# Reading a nanobody interface with TsaE

The target is TsaE, a tRNA threonylcarbamoyladenosine biosynthesis protein from Zetaproteobacteria: MQFLAVNEAATVEVACGLAARLKAGDVVALHGDLGAGKSFFSRAVMRALGVRDQALPSPTFAIIQEYDADGCRVAHMDWYRLDDAEEIEMLGVRDYFQPPWICLIEWPGRAPALLPGSVISVHLQCCDDHADARRIDIDG

The starting binder is a nanobody: EVKLVESGGGLVQPGGSLRLSCAASGSISSFRAIGWYRQTPGKQRDLVADIRRADLLAYGDSVKGRFTISRDNTKNTVYLQMNSLKPEDTAVYYCYGRLTPTLQYWGQGTQVTVSS

This is the structural model for those sequences.
């Protein structure tokens, strides 16, 4: 499914639609260049899942942040600063690829072999015409 | 009750283009979704494209990059520009509008045939 979101409200609609079909054990891999909106999209998904925390800080330095949600837990990860798949594996990230977790992984290209075969891939791309516009492709 | 009337279907060669129109009898801003499905014989209707809340545009994977959905609110009309048409695009194209999760309206359908 491909989406053209003309503004941030439309991007939130995509995130709400995805959240509505997610189940515990699902893994979402977020692809896109710096500034494509991966963290904005992740926060919109988490809020739609029922995460009530006021601050949803980027997990760039913490690597993994855990949240309680409605009927599940959320693991929000950022693999950008990790050097290789061995480093990511040593963090025990695969322990999150099962219930009660829903995983949101930014920069999954650091260790694509660690992702489960059932991963849902989201690709975010900026549009030339408007700073807030996005092309969003959801596969899986 | 809302009526949806399609036009612009026809026969076209591979690589050609068509533009479908769907005229609504009421305001299209009242729809939660408005757009196009298509059906080949013996198959279920598949989403081609629609316009959702917040002007979100959605496209099926098989039409990615080739089709463009748009609307004219002053005419209560939704358009589907179909480019780079392939034989597998041959189908009946239905306009649809969704007012509630359970209330949808469908047009009569227009035949699109892509053949040499």
């Amino acid at each position: 499914m491909q989406f053209l979101a003309v503004n941030e409200a439309a991007t939130v609609e995509v995130a709400c639609g995805l959240a509505a079909r997610l189940k515990a054990g699902d893994v979402v891999a977020l692809h896109g260049d710096l500034g494509a909106g991966k963290s904005f999209f992740s926060r919109a998904v988490m809020r739609a899942l029922g995460v009530r925390d006021q601050a949803l800080p980027s997990p760039t330095f913490a690597i993994i942040q855990e949240y309680d949600a409605d009927g599940c837990r959320v693991a929000h990860m950022d693999w950008y600063r990790l050097d290789d798949a061995e480093e990511i594996e040593m963090l025990g990230v695969r322990d999150y690829f099962q219930p009660p977790w829903i995983c949101l992984i930014e920069w999954p290209g650091r260790a694509p072999a660690l992702l489960p075969g059932s991963v849902i891939s989201v690709h975010l791309q900026c549009c030339d015409d408007h700073a807030d516009a996005r092309r969003i492709d959801i596969d899986g | 009750e809302v009526k949806l009337v399609e036009s612009g279907g026809g026969l076209v060669q591979p690589g050609g283009s068509l533009r479908l129109s769907c005229a609504a009898s009421g305001s299209i801003s009242s729809f939660r979704a408005i757009g196009w499905y298509r059906q080949t014989p013996g198959k279920q209707r598949d989403l081609v494209a629609d316009i959702r809340r917040a002007d979100l545009l959605a496209y099926g994977d098989s039409v990615k990059g080739r089709f463009t959905i748009s609307r004219d609110n002053t005419k209560n009309t939704v358009y589907l520009q179909m480019n780079s048409l392939k034989p597998e695009d041959t189908a009946v194209y239905y306009c649809y509008g969704r007012l509630t999760p359970t209330l949808q309206y469908w047009g009569q359908g227009t035949q699109v045939t892509v053949s040499s």

The site comprises the target's opening strand (Met1 to Ala5), a loop (Val6, Asn7) and a helical face (Ala9, Ala10, Glu13, Val14). The nanobody meets it mainly through CDR2 and nearby framework. Numbering is sequential along each chain, with no antibody scheme, and every mutation is in the binder. All structures and outcomes here are computed, and none has been measured.

## Round 1: Arg52Val

Arg52, in CDR2, only grazes the target's Met1 and Phe3. Does the Arg52Val variant lose predicted affinity?

Yes, a great deal, and the starting design remains the running best. No reliable binding mode emerges. Such light contacts do not explain the loss, though arginine may support the loop's shape.

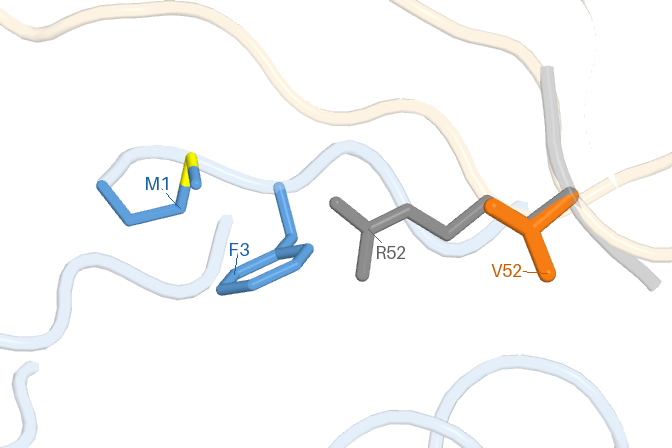
Arg52Val overlaid on the earlier pose near Met1 and Phe3, with the old side chain gray, the new one orange and target residues blue. The close-ups each come from a single predicted structure, whose polar contacts are dashed; some don't hold up in repeat predictions, and the text doesn't count them.

## Round 2: Tyr59Trp

Tyr59, in CDR2, forms a backbone hydrogen bond with the target's Gln2. What does Tyr59Trp do to predicted affinity?

It raises it, giving a new running best. Trp59 keeps the bond and also rests against the target's Leu4, so its larger ring probably buries more nonpolar surface.

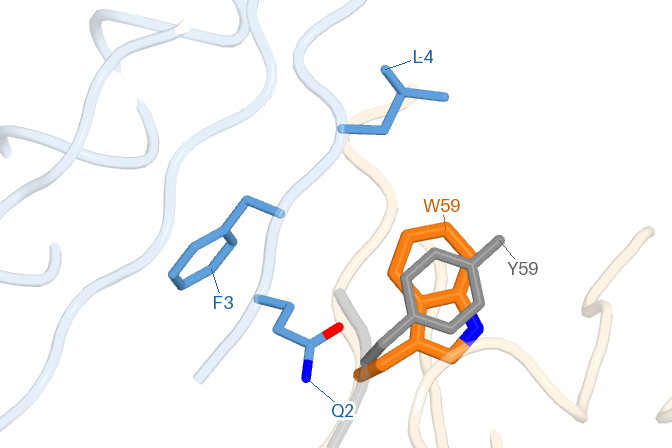
Tyr59Trp beside the target's Gln2, Phe3 and Leu4.

## Round 3: Ala54Trp + Leu57Met + Leu103Asn

In CDR2, Ala54 touches the target's Ala9 and Ala10, while Leu57 contacts its Leu4 and bonds to that residue's backbone. Leu103, in CDR3, has no lasting contact. What is the binding verdict?

Very favorable: predicted binding is much stronger, and all three mutations carry forward. Trp54 extends its reach to Glu13, Met57 keeps leucine's contacts, and Asn103 stays clear. The binder's Trp59 now also leans on Gln2, while its Asp61 nears the target's like-charged Asp139. Better coverage of the helix is a plausible reason, but no mutation can take sole credit.

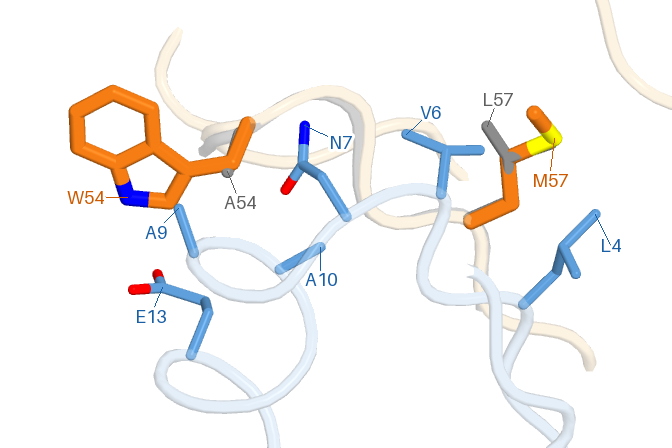
Ala54Trp and Leu57Met with the target's Leu4, Ala9, Ala10 and Glu13.

## Round 4: Ala58Pro

Ala58, in CDR2, sits against the target's Phe3. Does Ala58Pro cost affinity in the model?

Yes, heavily, and the complex cannot be placed with confidence. Proline restricts the backbone and probably distorts the stretch between binder positions 57 and 59, both of which pair with the target's strand.

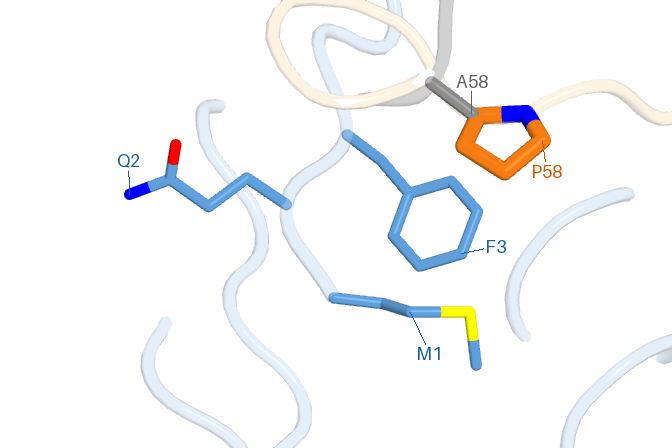
Ala58Pro beside the target's Met1, Gln2 and Phe3.

## Round 5: Trp54Gly + Met57Leu + Trp59Tyr

Trp54 covers the target's helix, while Met57 and Trp59 lie along its strand at Leu4 and Gln2. What do these mutations do to predicted affinity?

They reduce it sharply, leaving no dependable pose. Leu57 and Tyr59 were both in the starting design, so suspicion falls on glycine, which removes a side chain and may loosen the loop.

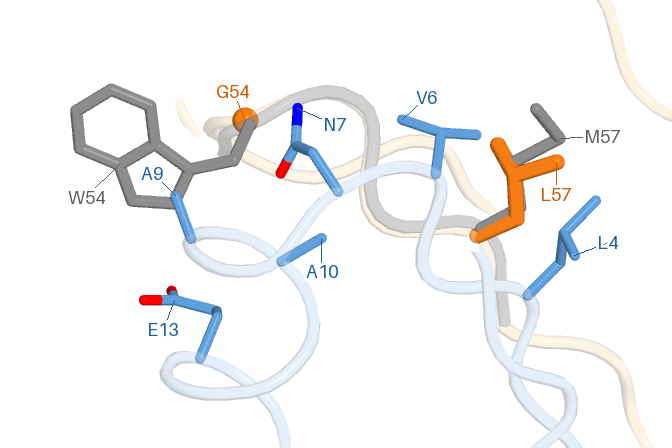
Trp54Gly and Met57Leu overlaid on the earlier pose near the target's Leu4, Ala9, Ala10 and Glu13.

## Round 6: Ala58Ser

Ala58 presents its methyl group to the target's Phe3. What is the verdict on Ala58Ser?

Unfavorable: modelled binding is weaker. Ser58 still touches Phe3, and the binder's Lys64 picks up a contact with Gln2, yet the hydroxyl probably suits this nonpolar spot less well. Alanine stays.

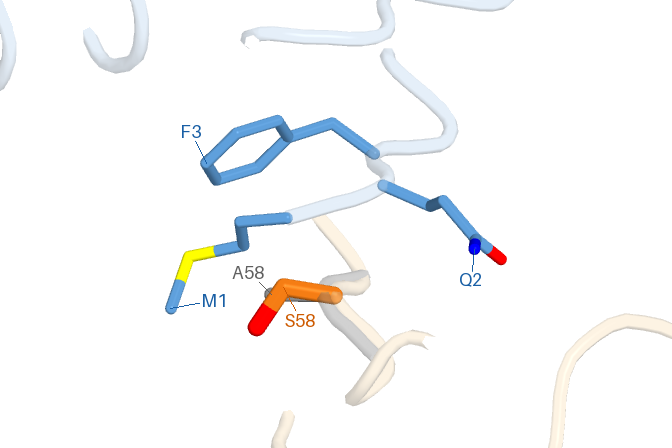
Ala58Ser beside the target's Met1, Gln2 and Phe3.

## Round 7: Arg53Ser + Asp55Gly + Leu56Thr

In CDR2, Arg53 lies against the target's Glu13, and Asp55 brushes Leu4 and Val6. Leu56 nestles among Phe3, Ala5, Ala10, Glu13 and Val14. Does this variant lose predicted affinity?

Yes, severely, and no convincing complex forms. Removing a positive charge beside Glu13 or shrinking the leucine could each be responsible, and the three effects cannot be separated.

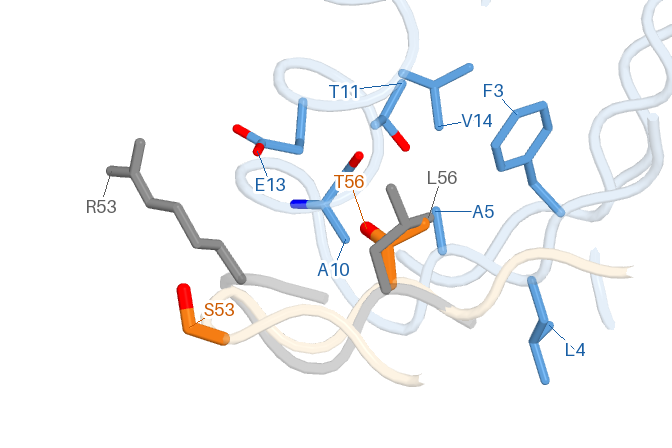
Leu56Thr and Arg53Ser overlaid on the earlier pose near the target's Phe3, Ala10, Glu13 and Val14.

## Round 8: Arg98Glu

Arg98, in CDR3, makes no persistent target contact. What does reversing its charge do to predicted affinity?

It leaves it about the same, and the running best keeps arginine. Glu98 also stays off the target, which probably explains the indifference.

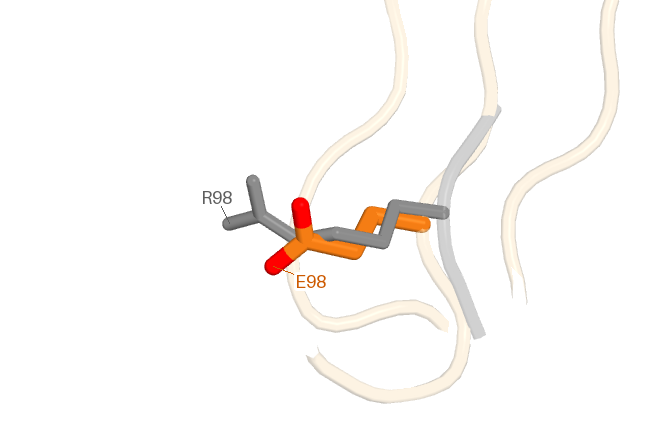
Arg98Glu, with no target residue close enough to draw.

## Round 9: Leu56Glu

Leu56 sits between the target's strand and helix, against Phe3 and Val14 among others. What is the verdict on Leu56Glu?

Strongly unfavorable: predicted binding is far weaker, with no trustworthy pose. Glutamate would bury a charge in a mostly nonpolar patch, next to the target's equally negative Glu13.

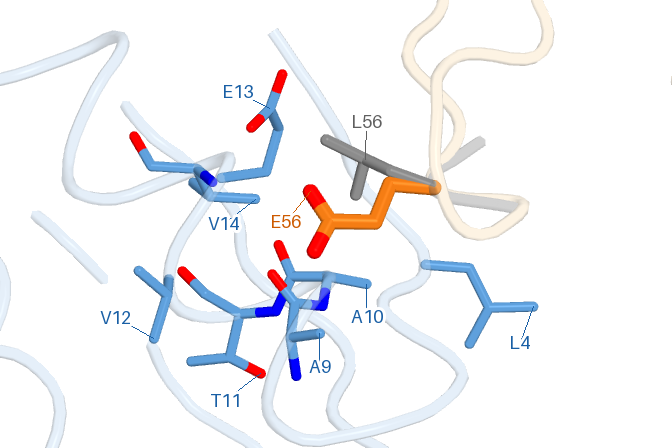
Leu56Glu overlaid on the earlier pose near the target's Ala10, Glu13 and Val14.

## Round 10: Ile28Val

Ile28, in CDR1, has no regular contact with the target. Does Ile28Val lose affinity?

No, predicted affinity is essentially preserved, and the running best is unchanged. Valine makes no steady contact either, so this conservative trim likely leaves the interface undisturbed.

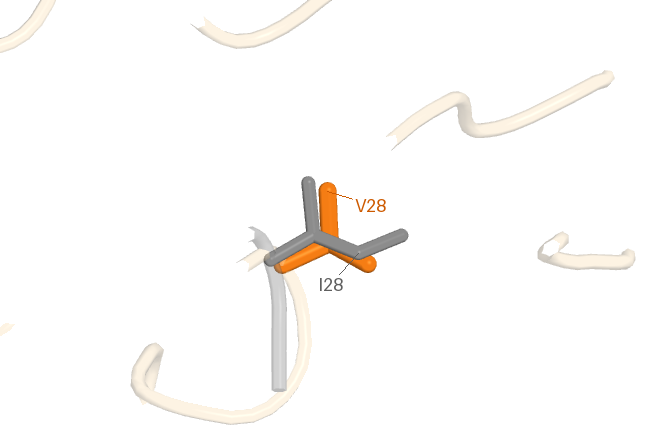
Ile28Val, with no target residue within drawing range.

## Round 11: Arg53Ile + Trp59Tyr + Arg98Glu

Arg53 meets the target's Glu13, Trp59 meets Gln2 and Leu4, and Arg98 stands apart. What happens to computed affinity?

It falls steeply, and the binder's placement becomes uncertain. Arg98Glu alone was neutral, and the starting design had a defined interface with Tyr59. That makes the loss of arginine's charge beside Glu13 the leading suspect, though it is not isolated.

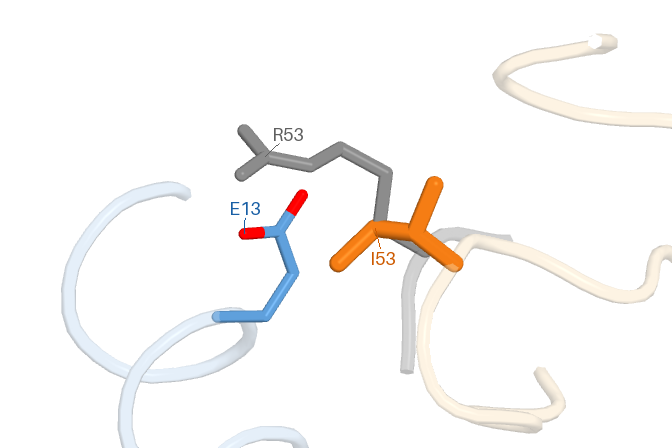
Arg53Ile overlaid on the earlier pose near the target's Glu13.

## Round 12: Trp54Phe + Met57Leu + Trp59Tyr

Trp54 rests on the target's Ala9, Ala10 and Glu13, with Met57 at Leu4 and Trp59 at Gln2 and Leu4. What is the verdict here?

Unfavorable: predicted binding is weaker, so the running best stands. Phe54 and Leu57 keep their predecessors' contacts, but Tyr59 retains only the backbone bond, which may account for the drop. This variant differs from that of round 5 only at position 54, so phenylalanine there sustains a modelled pose where glycine does not.

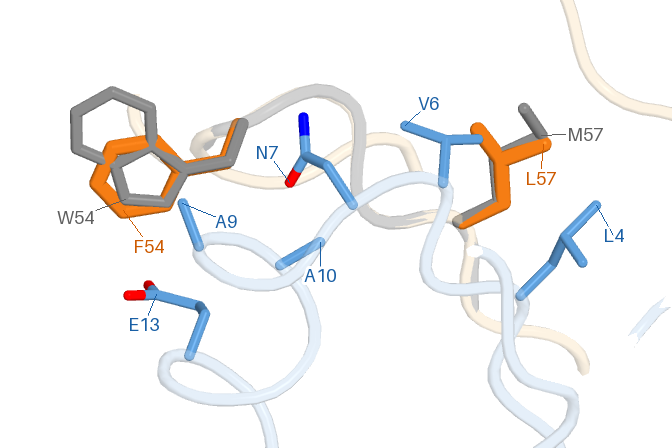
Trp54Phe and Met57Leu with the target's Leu4, Ala9, Ala10 and Glu13.

## Round 13: Trp54Asn + Asp55Lys + Trp59Ile

Trp54 lies on the target's helix, Asp55 skims Leu4 and Val6, and Trp59 lines the strand. Is predicted affinity lost?

Yes, by a wide margin, and the model settles on no clear arrangement. Removing both rings probably sacrifices packing at two places, although the charge reversal at 55 may contribute.

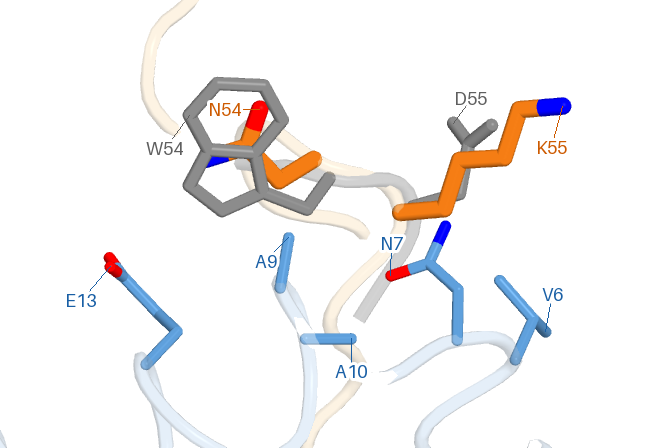
Trp54Asn and Asp55Lys overlaid on the earlier pose near the target's Val6, Asn7, Ala9 and Ala10.

## Round 14: Arg52Phe + Trp54Pro + Ala58Gly

Arg52 lightly touches the target's Met1 and Phe3, Trp54 covers the helix, and Ala58 abuts Phe3. What does this trio do to expected affinity?

It reduces it greatly, with no credible docking. Proline and glycine may both disturb the CDR2 backbone, and replacing Arg52 was already costly in round 1.

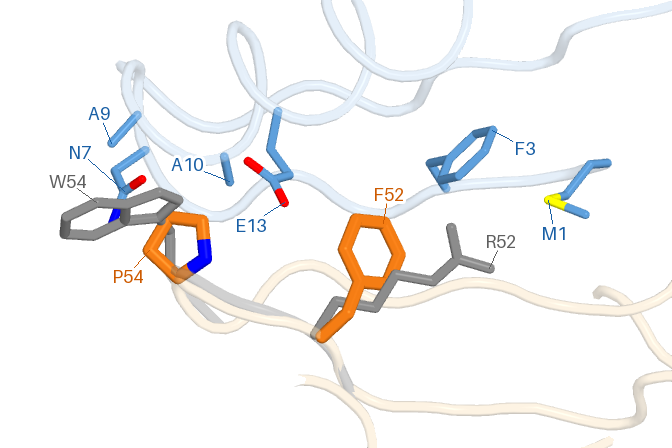
Trp54Pro and Arg52Phe overlaid on the earlier pose near the target's Met1, Phe3, Ala9 and Ala10.

## Round 15: Arg53Ser + Asp55Tyr + Leu56Arg

Arg53 adjoins the target's Glu13, Asp55 just reaches Leu4 and Val6, and Leu56 fills the patch around Phe3 and Val14. What is the verdict?

Very unfavorable: predicted binding is much weaker and the pose is unresolved. Arginine at 56 might seem a partner for Glu13, but its other neighbors would be nonpolar. Either companion mutation could share the blame.

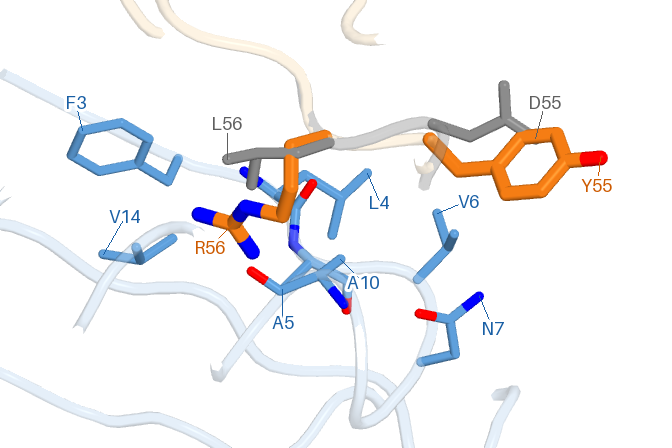
Leu56Arg and Asp55Tyr overlaid on the earlier pose near the target's Phe3, Val6, Ala10 and Val14.

## Round 16: Arg52Ile + Arg53His + Trp54Tyr

Arg52 sits at the fringe of the target's Met1 and Phe3, Arg53 meets Glu13, and Trp54 spans Ala9, Ala10 and Glu13. Does the variant lose modelled affinity?

Yes, a large amount, and no firm pose is found. Tyrosine preserves an aromatic ring, so the two lost arginines seem the likelier cause.

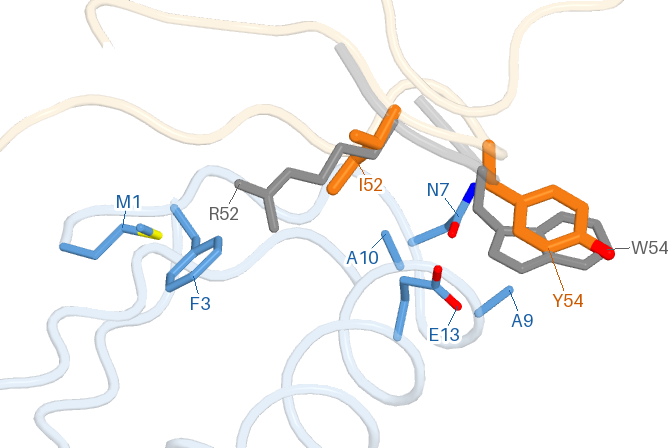
Trp54Tyr and Arg52Ile overlaid on the earlier pose near the target's Met1, Phe3, Ala9 and Glu13.

## Round 17: Trp54Tyr + Arg98Glu + Thr102Asp

Trp54 touches the target's Ala9, Ala10 and Glu13, while Arg98 and Thr102, in CDR3, have no stable contacts. What do these mutations do to predicted affinity?

They raise it, and all three join the running best. Tyr54 covers the same residues, Glu98 and Asp102 stay off the target, and the binder's Asp61 is no longer near the target's Asp139. Relief of that repulsion may help, but the contacts do not show which mutation is responsible. Since tyrosine is tolerated here, the arginine replacements look still more suspect in round 16.

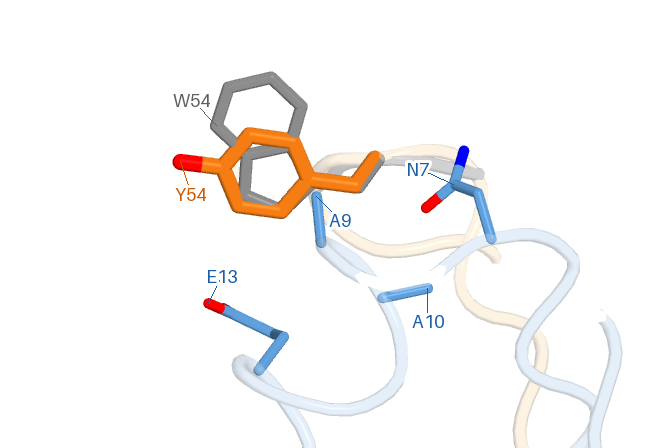
Trp54Tyr with the target's Asn7, Ala9, Ala10 and Glu13.

## Round 18: Leu56Asp

Leu56 contacts the target's Phe3, Ala5, Ala10, Glu13 and Val14. What is the verdict on Leu56Asp?

Strongly unfavorable: computed binding is far weaker, without a reliable pose. Aspartate resembles leucine in shape, which suggests that this patch needs nonpolar chemistry as well as a fit.

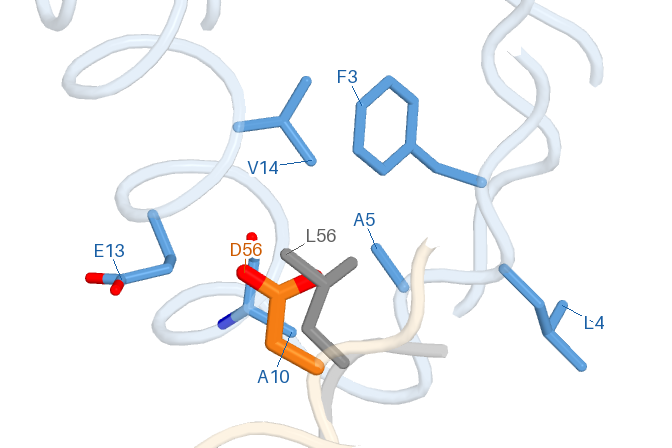
Leu56Asp overlaid on the earlier pose near the target's Phe3, Ala5, Ala10, Glu13 and Val14.

## What does this target want?

The best design overall comes from round 17 and carries Ala54Tyr + Leu57Met + Tyr59Trp + Arg98Glu + Thr102Asp + Leu103Asn. Its modelled interface is confident, and its predicted binding is far stronger than the starting design's.

Its sequence is: EVKLVESGGGLVQPGGSLRLSCAASGSISSFRAIGWYRQTPGKQRDLVADIRRYDLMAWGDSVKGRFTISRDNTKNTVYLQMNSLKPEDTAVYYCYGELTPDNQYWGQGTQVTVSS

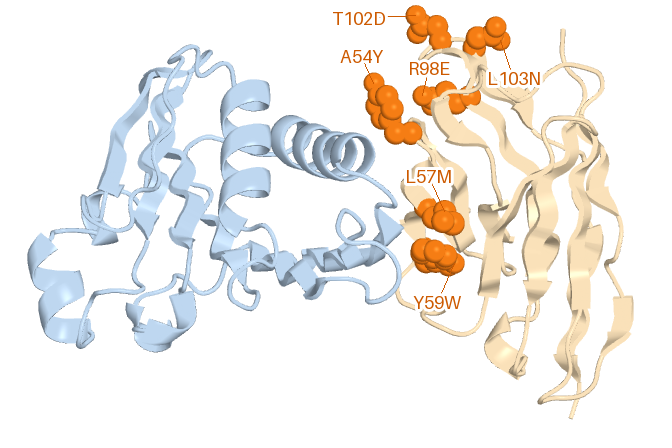
The final complex, with the target pale blue, the binder pale orange and side chains that differ from the start as orange spheres.

Along the target's strand, the predictions favor backbone pairing from binder positions 57 and 59 to Leu4 and Gln2. Tryptophan at 59 adds packing, methionine or leucine fits at 57, and a small nonpolar alanine at 58 suits Phe3. The framework's Leu47 and Asp61 hold the target's Met1, by packing and by a hydrogen bond to its backbone.

Toward the helix, the predictions favor Leu56 in the nonpolar patch, an aromatic ring at 54 over Ala9 and Ala10, and Arg53 in a salt bridge with Glu13, although 53 and 54 were never changed alone. Arg52 is worth keeping despite its faint contacts, while the positions tried in CDR1 and CDR3 make no steady contact.

The predictions argue against charge at 56, proline or serine at 58, glycine at 54, and giving up either CDR2 arginine.